Design review of a nanobody against a mycobacterial nuclear transport factor 2 family protein

The target, a nuclear transport factor 2 family protein from an unclassified Mycobacterium, or possibly one domain of it: MSTSVAVSDGGDAQQSENLNLILAFFAALSDGRYDDAQALLRPQASWWVLHKRGYVDPAIWFSGLANLFPEGLQFKVVGTTVEGPRIALRAEASGKTVTGREFDNAYHFLFEIDAGRICAAWEYGDTLHADRILRG

The starting nanobody (VHH): QVQLVESGGGLVQAGGSLRLSCAASGSIGIILFMGWYRQAPGKQRDFLAVIAIGGNTNYADSVKGRFTISRDNAKNTAYLQMNSLKVEDTAVYYCAALIWRLGIDLYWGQGTQVTVSS

Computed backbone of the complex, before any changes:
């Protein structure tokens, strides 16, 4: 292999830093530190959600999440796949809503990271399950 | 689906009062915030007031002391009491609600006209 492959070994370090960023993001959500989680996004990050088949404003989304799960939405990361600046992530979530209802769900996220910040996310969740929990 | 319906708009003399209501209906989940915005012709939509599910409120500086937001969680309704109205308060007033149902989404009403005459 060329010496450029040896020089590009910094790509493994960058992928590790990107993964640590995403794990810190979910740790912040799990702890109810929603401002800390939002701070890991760049200011114009895009956030796509399945239930809308479209984009949401992350600031509005985090504000709503903070009110819905004031003590945090606990995430268990069950698997990741890392390819360059992209991280595909399987997660299971649980928490108690502000009204005292037990919530759980399963998610798949694709993240794109640039310059140490989340620049894009695509969120897939079980919307029927979530709706049934909410309706009782 | 969720629908927000405003009522209570109309014509009022300067110095007068109006009470706006916004009722949410349909397959409502948890209403995290309810709030009020307004838009005068040719202007951007301006934030006025918001009330969280726990009762905490926040107001734009331009309406503090004159407007009061409240909510009745049992009726899924928010109210905006507007006192000491000025001609510059003339606008279409919009209700907004941040609701968790399938996910967290922002919903808007169709608006109600408020006209303040001198």
């Amino acid at each position: 292999m060329s010496t450029s492959v040896a020089v590009s070994d910094g790509g493994d370090a960058q992928q590790s830093e990107n993964l640590n960023l995403i794990l810190a993001f979910f740790a912040a959500l799990s702890d109810g530190r929603y401002d800390d989680a939002q701070a890991l996004l760049r200011p114009q990050a895009s956030w796509w959600v399945l239930h809308k088949r479209g984009y949401v404003d992350p600031a509005i989304w985090f504000s709503g999440l903070a009110n819905l799960f004031p003590e945090g939405l606990q995430f268990k990361v069950v698997g990741t796949t890392v390819e360059g600046p992209r991280i595909a992530l399987r997660a299971e979530a649980s928490g108690k809503t502000v009204t005292g209802r037990e919530f759980d769900n399963a998610y798949h996220f694709l993240f794109e990271i640039d310059a140490g910040r989340i620049c894009a996310a695509w969120e897939y969740g079980d919307t029927l399950h979530a709706d049934r929990i909410l309706r009782g | 689906q969720v629908q927000l319906v405003e009522s209570g708009g109309g014509l009022v003399q300067a110095g007068g009062s109006l009470r706006l209501s916004c009722a949410a209906s349909g397959s409502i989940g948890i209403i995290l915030f309810m709030g009020w915005y307004r838009q005068a012709p040719g202007k951007q939509r301006d934030f006025l007031a918001v009330i969280a599910i726990g009762g905490n409120t926040n107001y734009a500086d331009s309406v503090k002391g004159r407007f009061t937001i409240s909510r009745d969680n049992a009726k899924n309704t928010a109210y905006l009491q507007m006192n000491s109205l000025k001609v510059e308060d003339t606008a279409v007033y919009y209700c907004a609600a941040l609701i968790w149902r399938l996910g967290i989404d922002l919903y808007w009403g169709q608006g109600t006209q408020v006209t303040v005459s001198s």

The site was mostly helical. In the starting model, the binder's CDR1 and CDR3 lay against target residues between Ile60 and Leu68, with CDR3 also reaching His51, Lys52 and the stretch from Thr127 to Arg135. CDR2 met a target loop at Val98. Residues are numbered sequentially along each chain, without an antibody numbering scheme.

All structures and binding outcomes were computed, with nothing measured in the lab. Each round edited the template, meaning the best design up to that point, and was compared with it.

Round 1. The model suggested that Ser27Asp left recognition of the target about the same. In CDR1, the serine's hydrogen bond to target Arg135 became a salt bridge, while binder Phe33 lost its packing on target Ser63 and Asn67. The charges were complementary, but the pair may have been too exposed to water to offer much. The template kept Ser27.

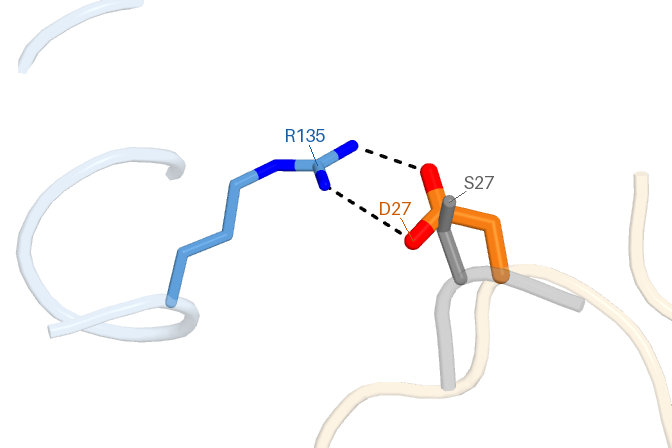
Ser27Asp beside target Arg135, with the old side chain in gray, the new one in orange and the target in blue. Here and below, any dashes link polar atoms that lie close in one sampled model; the text follows the consensus of the predictions, so the two can differ.

Round 2. For Ile53Val, the predicted binding verdict was unfavorable. The CDR2 isoleucine had packed against target Val98, and with valine the complex could not be modelled reliably. Valine is one carbon shorter, so it may have fallen short of this hydrophobic contact. Ile53 stayed.

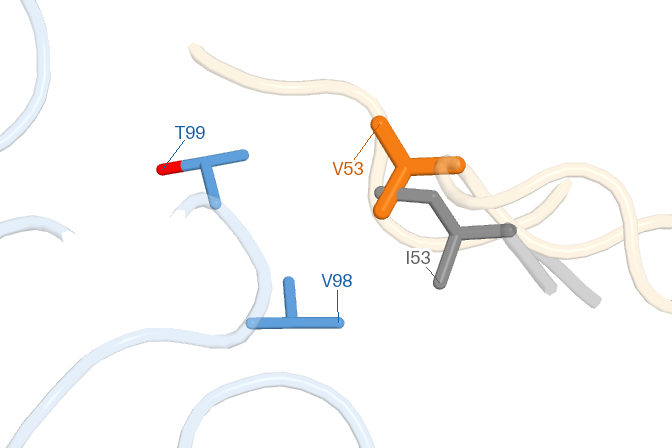
Ile53Val with target Val98 and Thr99.

Round 3. Introduced into CDR3, Gly103Gln was a predicted setback for binding. The glycine had only grazed target His51, and the variant had no dependable placement on the target. Glycine fits tight spaces and allows backbone angles that other residues resist, and either property could have mattered here. The edit was dropped.

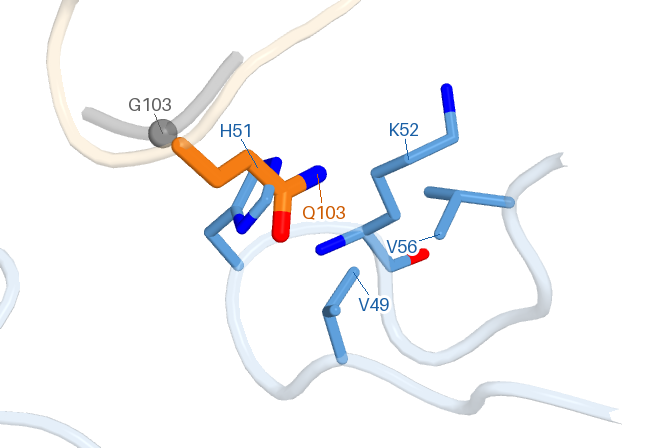
Gly103Gln, laid onto the earlier design's pose, with target Val49, His51, Lys52 and Val56.

Round 4. The Ile104Phe variant was judged a better binder than the template in the model. The CDR3 isoleucine had rested on target Gly64 and Leu65; phenylalanine kept both and also reached Trp61 and Leu68. A glycine leaves room on a helix surface, and the ring plausibly filled that space between hydrophobic neighbors.

Other binder residues adjusted as well. Leu98, Trp100 and Leu106 gained packing on target Ser63, Ala130 and Ile60 respectively, while Ile30 lost target Leu68 and Phe33 eased off Ser63 and Asn67. This variant became the template.

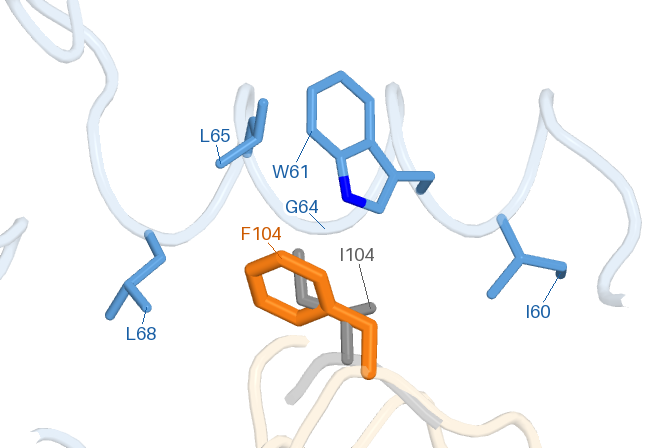
Ile104Phe with target Ile60, Trp61, Gly64, Leu65 and Leu68.

Round 5. With Phe33Lys, the binder likely ranked above the template in predicted binding. The CDR1 phenylalanine was by now only brushing target Ser63 and Asn67, whereas lysine formed a hydrogen bond to Ser63. A flexible chain with a polar tip probably suited these two polar residues better than a poorly engaged ring. Lys33 was carried forward.

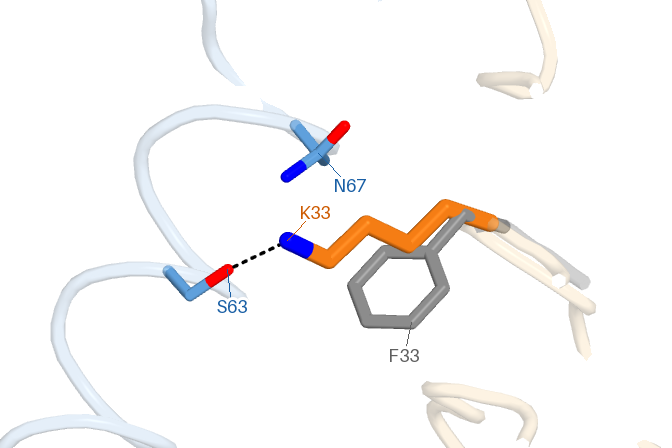
Phe33Lys with target Ser63 and Asn67.

Round 6. The model suggested that Phe104Thr hindered recognition of the target. Of the ring's contacts with target Trp61, Gly64, Leu65 and Leu68, threonine held only Gly64. Binder Lys33 picked up packing on target Asn67, and binder Trp100 on target Leu68, apparently without making up the loss. Together with round 4, this pointed to a patch that favored a large hydrophobic side chain. Phe104 stayed.

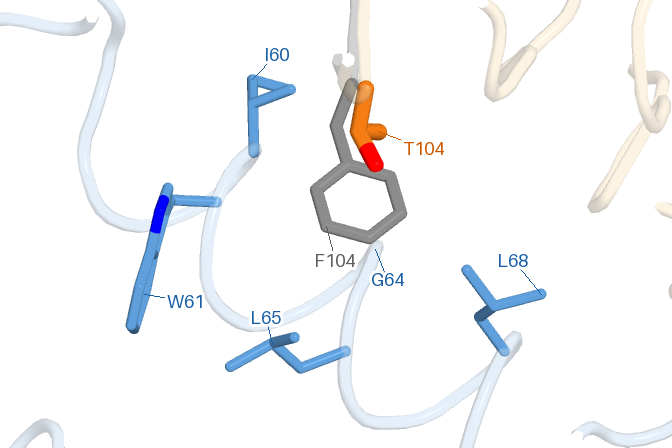
Phe104Thr with target Ile60, Trp61, Gly64, Leu65 and Leu68.

Round 7. For Leu98Arg, the computed binding verdict was strongly unfavorable. The CDR3 leucine had packed on target Ser63, and the arginine variant gave no trustworthy model of the complex. A long, charged side chain may have been hard to accommodate so close to the target helix. The template kept Leu98.

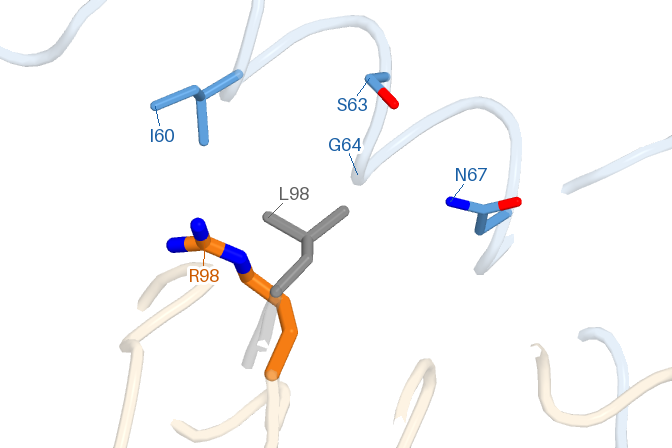
Leu98Arg with target Ile60, Ser63, Gly64 and Asn67.

Round 8. Introduced into CDR1, Ile30Val was an essentially neutral change for predicted binding. Both side chains packed on target Leu134, so the extra carbon of isoleucine seemed dispensable here, unlike at binder position 53. With nothing gained, Ile30 remained.

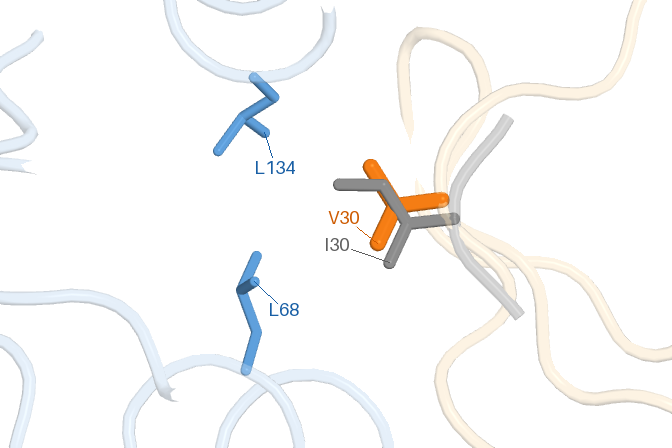
Ile30Val with target Leu68 and Leu134.

Round 9. The Leu32Met variant was judged a far worse binder than the template in the model. The CDR1 leucine had packed on target Gly64, Asn67 and Leu68; methionine kept the last two but lost Gly64. The branched leucine may have fitted the helix more closely than a flexible, unbranched chain, although that loss alone hardly explained so large a drop. Leu32 was retained.

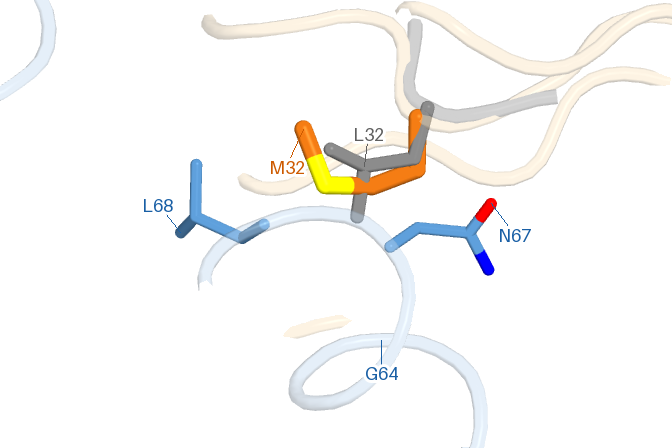
Leu32Met with target Gly64, Asn67 and Leu68.

Round 10. With Leu98Met/Leu102Phe, both in CDR3, the binder likely ranked below the template in predicted binding. Met98 kept target Ser63 and added Ile60. Where Leu102 had packed on target Asp131, Phe102 also packed on His51 and Thr127 and made a backbone hydrogen bond to His51. Binder Asp105 gained packing on target Lys52. These added contacts did not account for the decline, and neither edit could be blamed separately. Both were dropped.

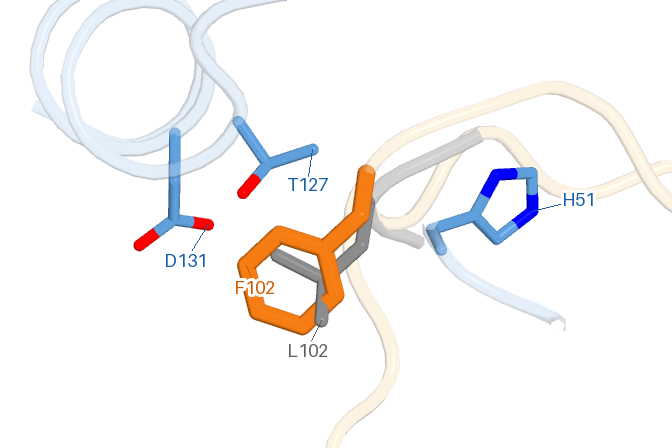
Leu102Phe with target His51, Thr127 and Asp131.

Round 11. The model suggested that Leu32Gln/Asp105Asn severely hindered recognition of the target. Leu32 had lain on target Gly64, Asn67 and Leu68, and Asp105 in CDR3 had formed a salt bridge with target Lys52. The variant could not be placed with confidence. One edit put a polar amide on a largely nonpolar contact and the other removed the bridge's negative charge, so either or both could have been responsible. The template was unchanged.

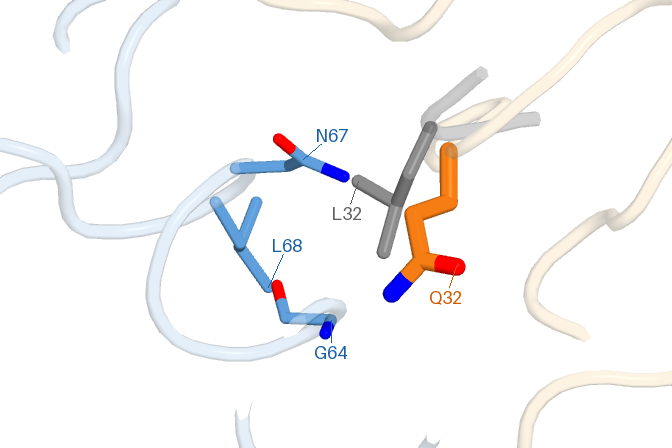
Leu32Gln with target Gly64, Asn67 and Leu68.

Round 12. For Leu98Phe, the predicted binding verdict was strongly unfavorable. The ring added target Ile60 and Gly64 to the leucine's contact with Ser63, while binder Leu106 lost its packing on Ile60. Arginine, methionine and phenylalanine all extend farther than leucine, so limited room was a plausible common cause, though methionine was only tried alongside another edit. Leu98 stayed.

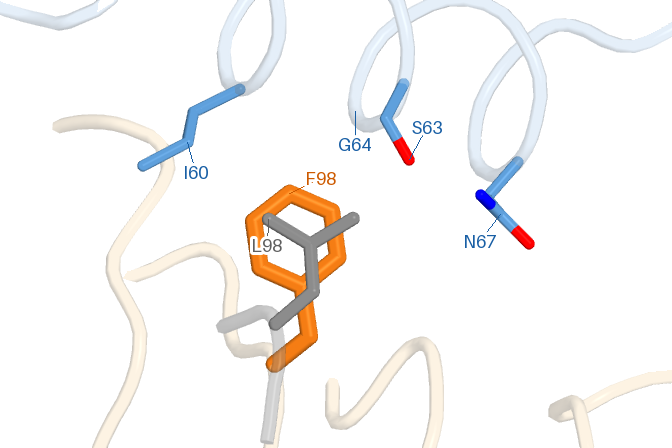
Leu98Phe with target Ile60, Ser63, Gly64 and Asn67.

Round 13. Introduced into the template, Gly103Leu was a major predicted setback for binding. The glycine had still made only glancing contact with target His51, and leucine left the binding arrangement uncertain, as glutamine had. With a polar and a nonpolar replacement both faring badly, space or loop shape seemed more important here than polarity. Gly103 was kept.

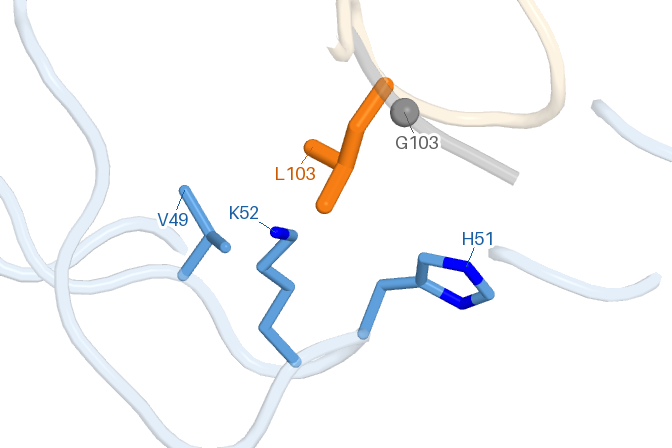
Gly103Leu with target Val49, His51 and Lys52.

Round 14. The Gly54Leu/Arg101Ser variant was judged a better binder than the template in the model. In CDR2, Gly54 had made no consistent contact, whereas leucine packed on target Val98. In CDR3, Arg101 had begun in a salt bridge with target Asp131 but now only skimmed His51 and Asp131; serine lightly touched target Arg135. Binder Lys33 traded its hydrogen bond to target Ser63 for packing on Asn67.

The gain could have come from the new hydrophobic contact, from removing a positive charge near Arg135, or from both, since neither edit was tried alone. The pair entered the template.

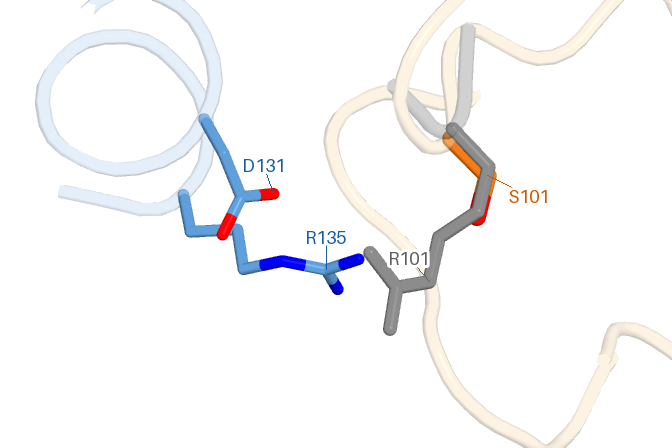
Arg101Ser with target Asp131 and Arg135.

Round 15. With Ile31Val, the binder likely ranked alongside the template in predicted binding. Neither side chain at this CDR1 position held a steady contact with the target, which was consistent with the lack of effect. Ile31 remained.

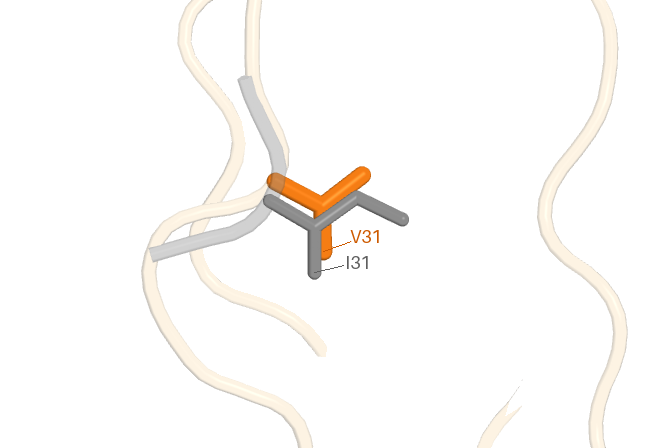
Ile31Val, with no target residue close enough to be drawn.

The best design overall came from round 14 and carried Phe33Lys/Gly54Leu/Arg101Ser/Ile104Phe. Its predicted binding was far better than that of the starting nanobody, and its interface was modelled with confidence.

The final sequence: QVQLVESGGGLVQAGGSLRLSCAASGSIGIILKMGWYRQAPGKQRDFLAVIAILGNTNYADSVKGRFTISRDNAKNTAYLQMNSLKVEDTAVYYCAALIWSLGFDLYWGQGTQVTVSS

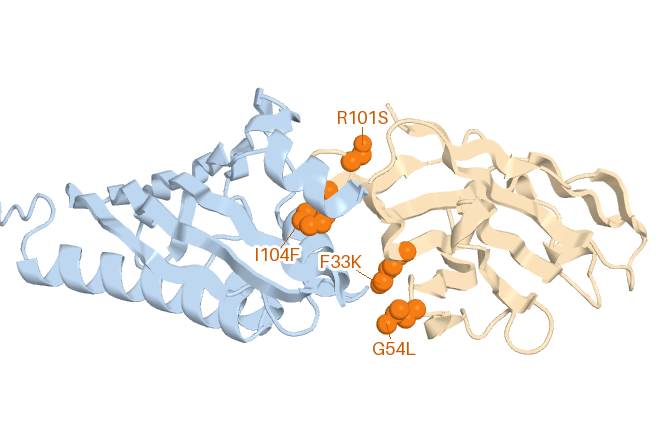
The whole final complex, with the target in pale blue, the binder in pale orange and the side chains that differ from the start as orange spheres.

The predictions favored close hydrophobic packing on the target helix around Gly64, Leu65 and Leu68, with a large aromatic ring at binder position 104 and leucines at 32 and 98. Beside the polar Ser63 and Asn67 of that helix, binder position 33 did better with lysine than phenylalanine. The target loop at Val98 and Thr99 suited binder Ile53, joined by Leu54 on Val98.

Binder Trp100, Leu102 and Ile30 covered the target stretch from Thr127 to Leu134, and the backbone of binder Ile28 hydrogen-bonded to target Arg135. Binder Asp105 supplied a negative partner for target Lys52. The individual worth of Trp100, Leu102 and Asp105 was never isolated. Conservative edits at binder positions 30 and 31, and a negative charge at 27, made little predicted difference.

The predictions argued against replacing binder Gly103, shortening Ile53, shrinking Phe104, swapping out Leu32 or putting a longer side chain at position 98. Extra contacts helped at position 104 but not at 98, so the models seemed to favor added bulk only where the target had room for it.